# Nanobody design against a bacterial DUF3791 domain-containing protein

Target sequence: MNIDTVDFITYCIGNLSRKLNLCPKEVYHRLKSSGILSGYIIPSYDVLHTFGKDYLVEDLIDYMKEKGVIG

Starting nanobody, numbered sequentially along the chain: QVQLVESGGGMVQPGGSLRLSCAASGFTGTALYTSWVRRAPGKGPEWVSVILQRSGGTSYADSVEGRFTISRDNAKNTLYLQMNSLKPEDTALYYCARFTEDPGGETSLYWGQGTQVTVSS

Computed backbone of the complex, before any changes:
Amino acid sequence: MNIDTVDFITYCIGNLSRKLNLCPKEVYHRLKSSGILSGYIIPSYDVLHTFGKDYLVEDLIDYMKEKGVIG
Amino acid sequence: QVQLVESGGGMVQPGGSLRLSCAASGFTGTALYTSWVRRAPGKGPEWVSVILQRSGGTSYADSVEGRFTISRDNAKNTLYLQMNSLKPEDTALYYCARFTEDPGGETSLYWGQGTQVTVSS
Repeated sequence: MNIDTVDFITYCIGNLSRKLNLCPKEVYHRLKSSGILSGYIIPSYDVLHTFGKDYLVEDLIDYMKEKGVIG
Repeated sequence: QVQLVESGGGMVQPGGSLRLSCAASGFTGTALYTSWVRRAPGKGPEWVSVILQRSGGTSYADSVEGRFTISRDNAKNTLYLQMNSLKPEDTALYYCARFTEDPGGETSLYWGQGTQVTVSS
């Protein structure tokens, strides 16, 4: 996994942490356990990094809700 | 049995317009995003536009921003690309691509066969 993808993961976790009021470690665990990290964020870097923050964060929150890892 | 079928391609003069459609059928999984990808002669694939399923957020390649509009009709399971102010550089085979979470939790990218767009005087 290259440095650009690692930076993007960190960006996603940071923005989700702020929006959800969860610490970054907890956000990481929920993204990992739901399969969103490995199945969506990582394989879709080329697409997802082109979106503005608000669209991206809203999309990820809705996916996490669908997976039941947030309320 | 999953299928993506593009239509609406054709020949058009520079400055003209076309509207592409992509009809999705047979999917039991959940879309994560749907997109248009083009391949010009002798070149590799280029993402043209993407729409996120959940947020409805859109993104465009710099070369088409302001000229192309992606949209969808969820009731008809159809993705659209409105292409205005077409240039010869837009000549390409246009594919619909859908990133989907299948019922088992695996994610996959599905492709259609493409529809040809030719912009020529």

All complexes described here were modeled, and every binding outcome is a prediction rather than a measurement.

## The charged patch and the Tyr40 surface

The first step, E101Q, changed a CDR3 glutamate that lay against target Tyr63, hydrogen-bonded to it and formed a salt bridge with Lys67, close to the like-charged Glu66. The variant underperformed the starting design in silico. Gln101 hydrogen-bonded to Tyr63 and Lys67, suggesting that the lost charge pairing and packing outweighed any relief from repulsion.

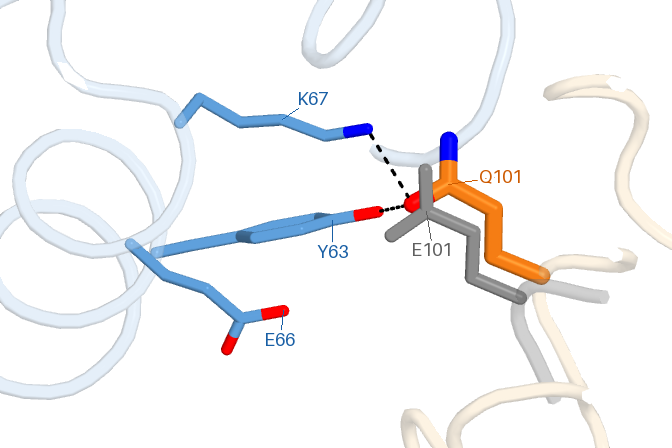
E101Q beside target Tyr63, Glu66 and Lys67, with the old side chain gray, the new one orange and target residues blue. Only one of the repeated predictions is pictured each time, with dashes for its possible hydrogen bonds; some don't hold up in repeat predictions, and the text doesn't count them.

S55R replaced a CDR2 serine that hydrogen-bonded to the backbone of target Tyr55 and touched Glu58 and Asp59. The calculation favored it, making this design the template, the running best on which edits were made. Arg55 lay along Tyr55 and Glu58 and formed a salt bridge with Asp62. Its reach and positive charge probably suited this acidic helix, although neighboring contacts also shifted.

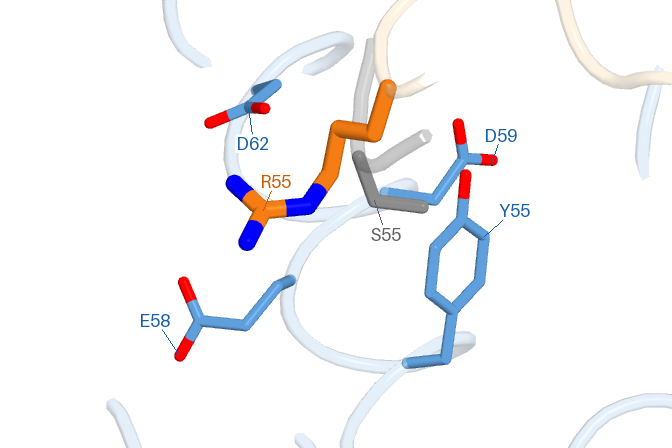
S55R with target Tyr55, Glu58, Asp59 and Asp62.

In CDR3, F99N removed a ring resting against target Tyr40 and Pro43. This was predicted to be deleterious. Asn99 only grazed target Ser44, and was probably too small and polar to cover those rings.

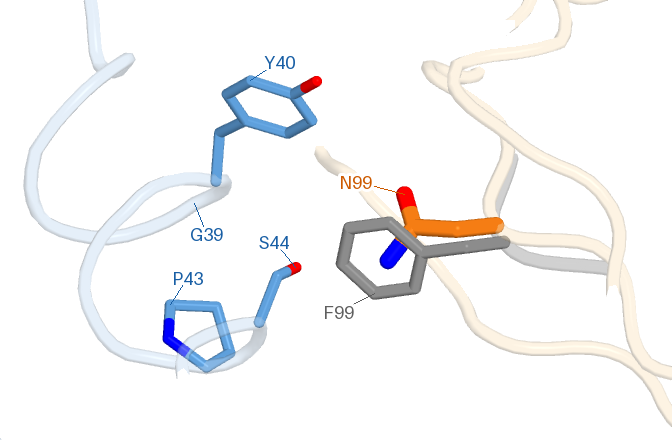
F99N with target Gly39, Tyr40, Pro43 and Ser44.

The next step was R54D/G105A. Binder Arg54 had contacted target Asp62 and Tyr63 and paired with Glu66, while Gly105 in CDR3 brushed target Lys67. The calculation strongly disfavored the pair. No reliable binding geometry emerged. Placing aspartate among acidic residues is a plausible cause, but neither edit was tested alone.

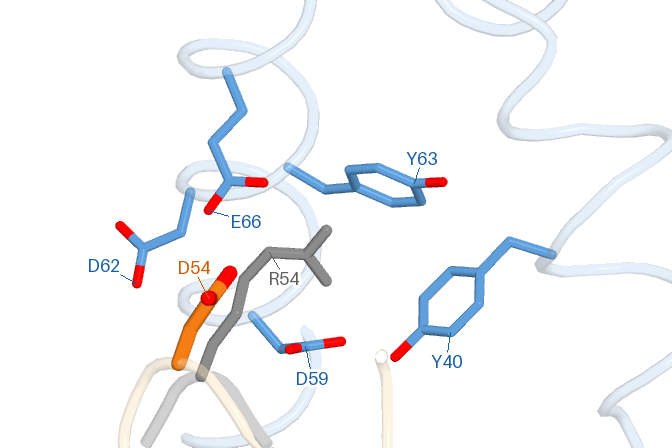
R54D with target Tyr40, Asp59, Asp62, Tyr63 and Glu66.

## Around target Thr50 and Gly39

S59I altered a CDR2 serine that hydrogen-bonded to target Thr50 and touched Phe51. It underperformed the template in silico by a wide margin. Ile59 touched both residues without the hydrogen bond, and nearby contacts rearranged, so the site may need a small polar group.

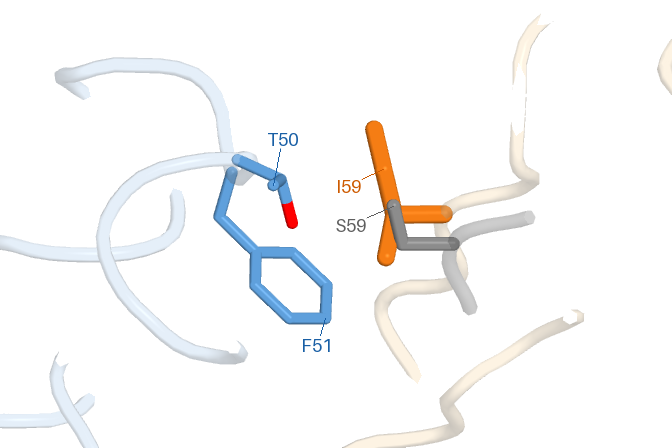
S59I with target Thr50 and Phe51.

T107N exchanged a CDR3 threonine that sat against target Gly39 and hydrogen-bonded to its backbone. The edit was predicted to be damaging. Asn107 kept the bond but lost the packing, which suggests that threonine's branched shape contributed.

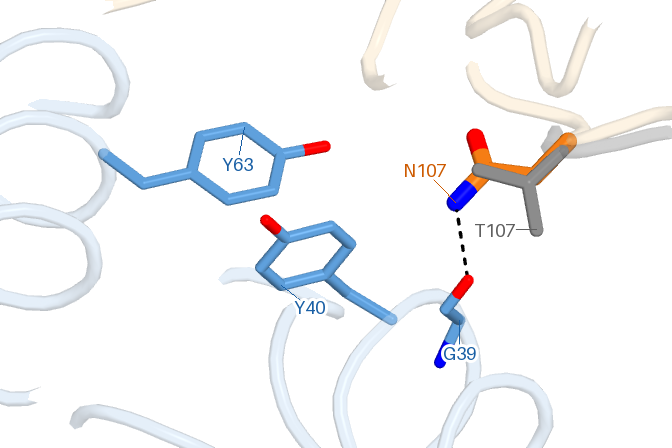
T107N with target Gly39, Tyr40 and Tyr63.

## The aromatic surfaces facing CDR1 and CDR2

L32W enlarged a CDR1 leucine nestled against target Tyr40 and Tyr63. It was strongly disfavored by the calculation. Trp32 reached both tyrosines and added a hydrogen bond to Tyr63, but binder Glu101 lost its packing there. The bulky ring may have crowded a closely fitted site.

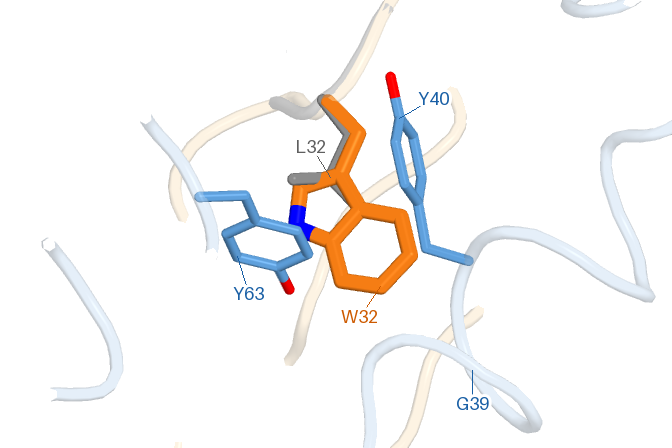
L32W with target Gly39, Tyr40 and Tyr63.

G57F added a side chain to a CDR2 position whose backbone hydrogen-bonded to target Tyr55. This design outperformed the template in silico and replaced it, carrying S55R/G57F forward. Phe57 met target Phe51, Tyr55 and Glu58, probably burying aromatic surface. Nearby, binder Arg54 gained a salt bridge to target Asp59 and binder Ser59 a hydrogen bond to the target's Thr50 backbone, while binder Leu52 and Arg55 lost contact with Tyr55.

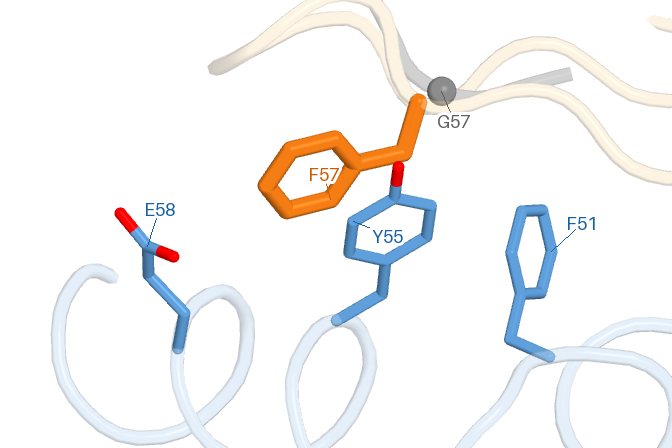
G57F with target Phe51, Tyr55 and Glu58.

F57Y/T107G changed both that ring, set against target Phe51, Tyr55 and Glu58, and the threonine on target Gly39. The combination was predicted to be highly deleterious. Tyr57 hydrogen-bonded to Glu58 but left Phe51, and Gly107 held Gly39 only through a backbone hydrogen bond. Either loss of packing could have contributed.

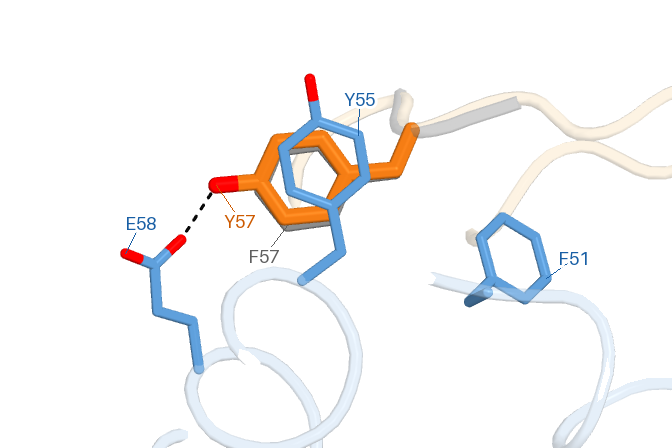
F57Y with target Phe51, Tyr55 and Glu58.

## The rim of the interface

T30R changed a CDR1 threonine with no consistent target contact. The predicted effect was neutral, and the template stayed. Arg30 formed a salt bridge with target Glu66, perhaps adding little because binder Arg54 already paired with that carboxylate.

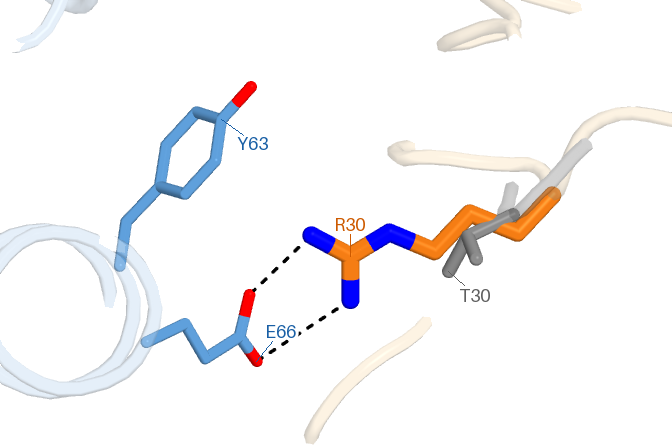
T30R with target Tyr63 and Glu66.

T100D placed an acid at a CDR3 position that also lacked a stable partner. It was predicted to be tolerated, without a gain, and was not carried forward. Asp100 made no lasting contact either, which probably explains the indifference.

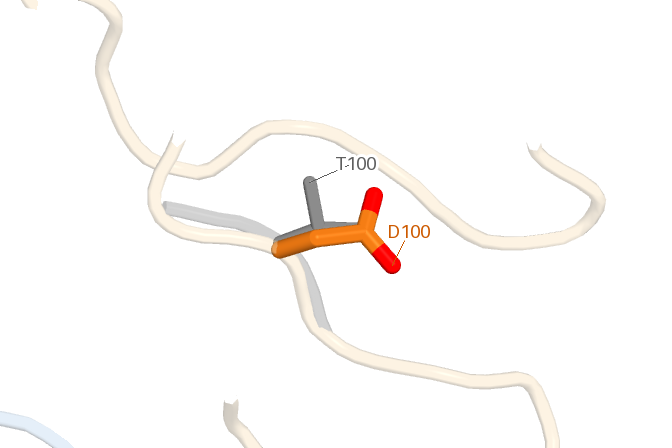
T100D, with no target residue near enough to be drawn.

## Contacts around the target's tyrosines

F57L put an aliphatic side chain in place of the ring touching target Phe51, Tyr55 and Glu58. The calculation disfavored it heavily. Leu57 retained only Tyr55, suggesting that hydrophobicity could not substitute for the ring's shape and reach.

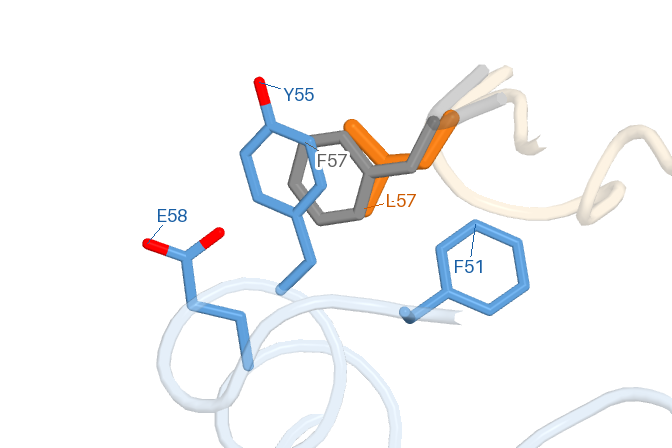
F57L with target Phe51, Tyr55 and Glu58.

Y33W/R54K edited two loops in one step. Tyr33 in CDR1 had touched target Tyr40, Ser44 and Val47, hydrogen-bonding to Ser44. Arg54 in CDR2 had paired with target Asp59 and Glu66 and leaned on Tyr63. Together the edits were predicted to be advantageous, and both entered the template. Trp33 kept the same partners, while Lys54 kept Glu66 and Tyr63, touched Asp62 and lost the Asp59 bridge. A broader ring or a better-fitting cation might explain the gain, but their effects were not separated.

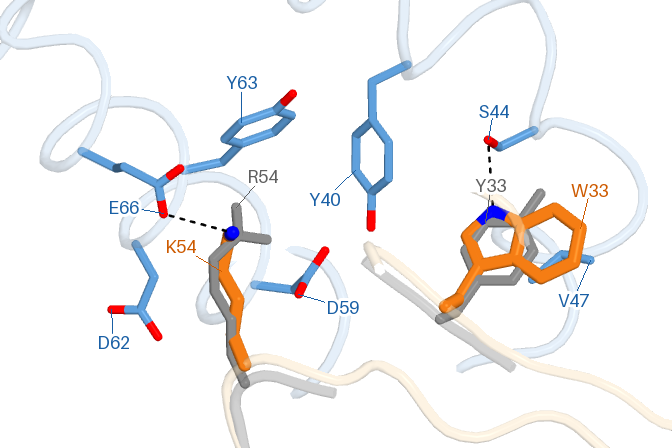
Y33W/R54K with target Tyr40, Ser44, Val47, Asp59, Asp62, Tyr63 and Glu66.

F57G returned the binder residue contacting target Phe51, Tyr55 and Glu58 to glycine. It underperformed the new template in silico. The backbone hydrogen bond to Tyr55 came back, and binder Leu52 and Arg55 again touched that tyrosine, apparently without making up for the ring. Leucine had cost more on the earlier template, so lost packing alone may not explain that result.

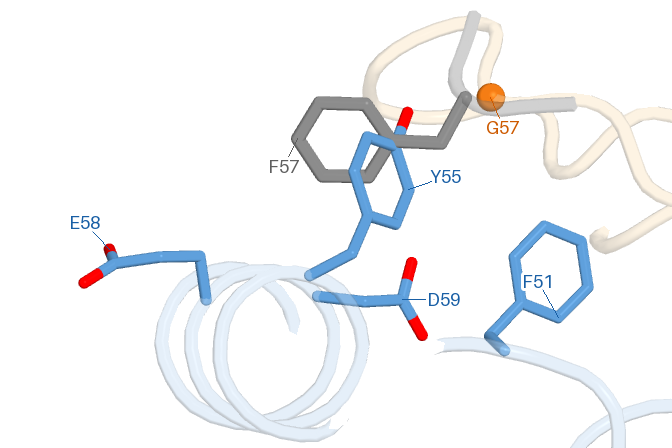
F57G with target Phe51, Tyr55, Glu58 and Asp59.

L32I moved the branch point of the leucine lying against target Tyr40 and Tyr63. This was predicted to be severely damaging. Ile32 still touched both tyrosines, although binder Lys54 lost contact with Tyr63. As with tryptophan, a different shape may have disturbed a neighbor, but the contacts hardly explain so large an effect.

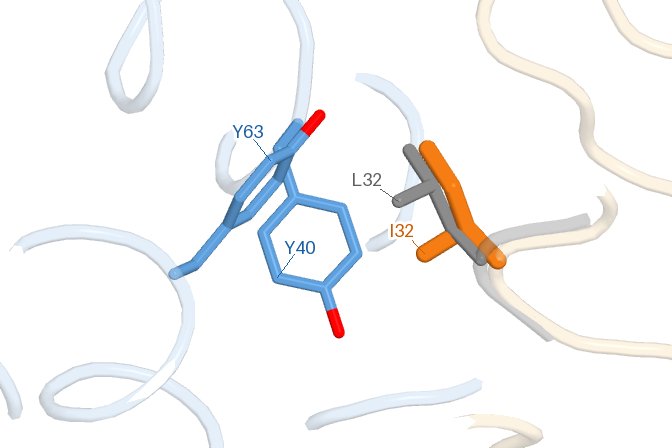
L32I with target Tyr40 and Tyr63.

F99V shortened the CDR3 side chain that covered target Gly39, Tyr40 and Pro43 in this template. The variant greatly underperformed in silico. Like asparagine, Val99 merely skimmed target Ser44. Since polar and nonpolar replacements both lost the surface, the ring's size and shape probably mattered.

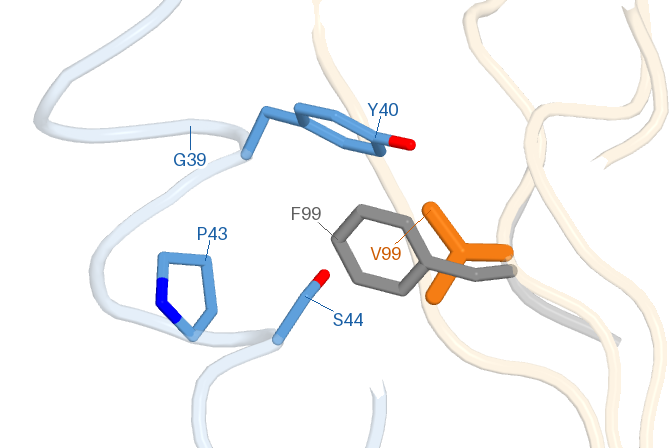
F99V with target Gly39, Tyr40, Pro43 and Ser44.

## The interface as a whole

The best design carried Y33W/R54K/S55R/G57F. It far outperformed the starting nanobody in silico, and its interface was modeled with confidence.

Final sequence: QVQLVESGGGMVQPGGSLRLSCAASGFTGTALWTSWVRRAPGKGPEWVSVILQKRGFTSYADSVEGRFTISRDNAKNTLYLQMNSLKPEDTALYYCARFTEDPGGETSLYWGQGTQVTVSS

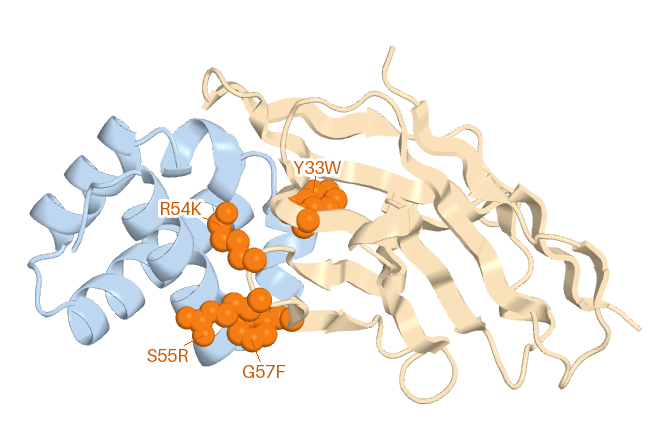
The final complex, with the target pale blue, the binder pale orange and the side chains changed from the start as orange spheres.

The predictions favored a binder that covers the target's exposed rings with closely fitting side chains. These were Leu32 against target Tyr40 and Tyr63, Phe99 against Tyr40 and Pro43, and Phe57 across Phe51 and Tyr55. Binder Trp33 added another aromatic contact, though it was tested only with Lys54. Binder Trp47, Val50 and Leu52 contacted the surface around target Val47 and Phe51 but were never varied.

Toward the target's acidic stretch from Glu58 to Glu66, the calculation favored a design with positive side chains at binder positions 54 and 55, while Glu101 paired with target Lys67. It also preferred small hydroxyl-bearing residues, Ser59 and Thr107, at target Thr50 and Gly39 respectively.

The predictions argued against reshaping binder Leu32, shrinking Phe57 or Phe99, neutralizing Glu101 or making position 59 bulky and nonpolar. An acid at 54 and tyrosine at 57 were disfavored only within paired edits, so those warnings are less certain. Extra charge at binder positions 30 and 100 brought no predicted benefit.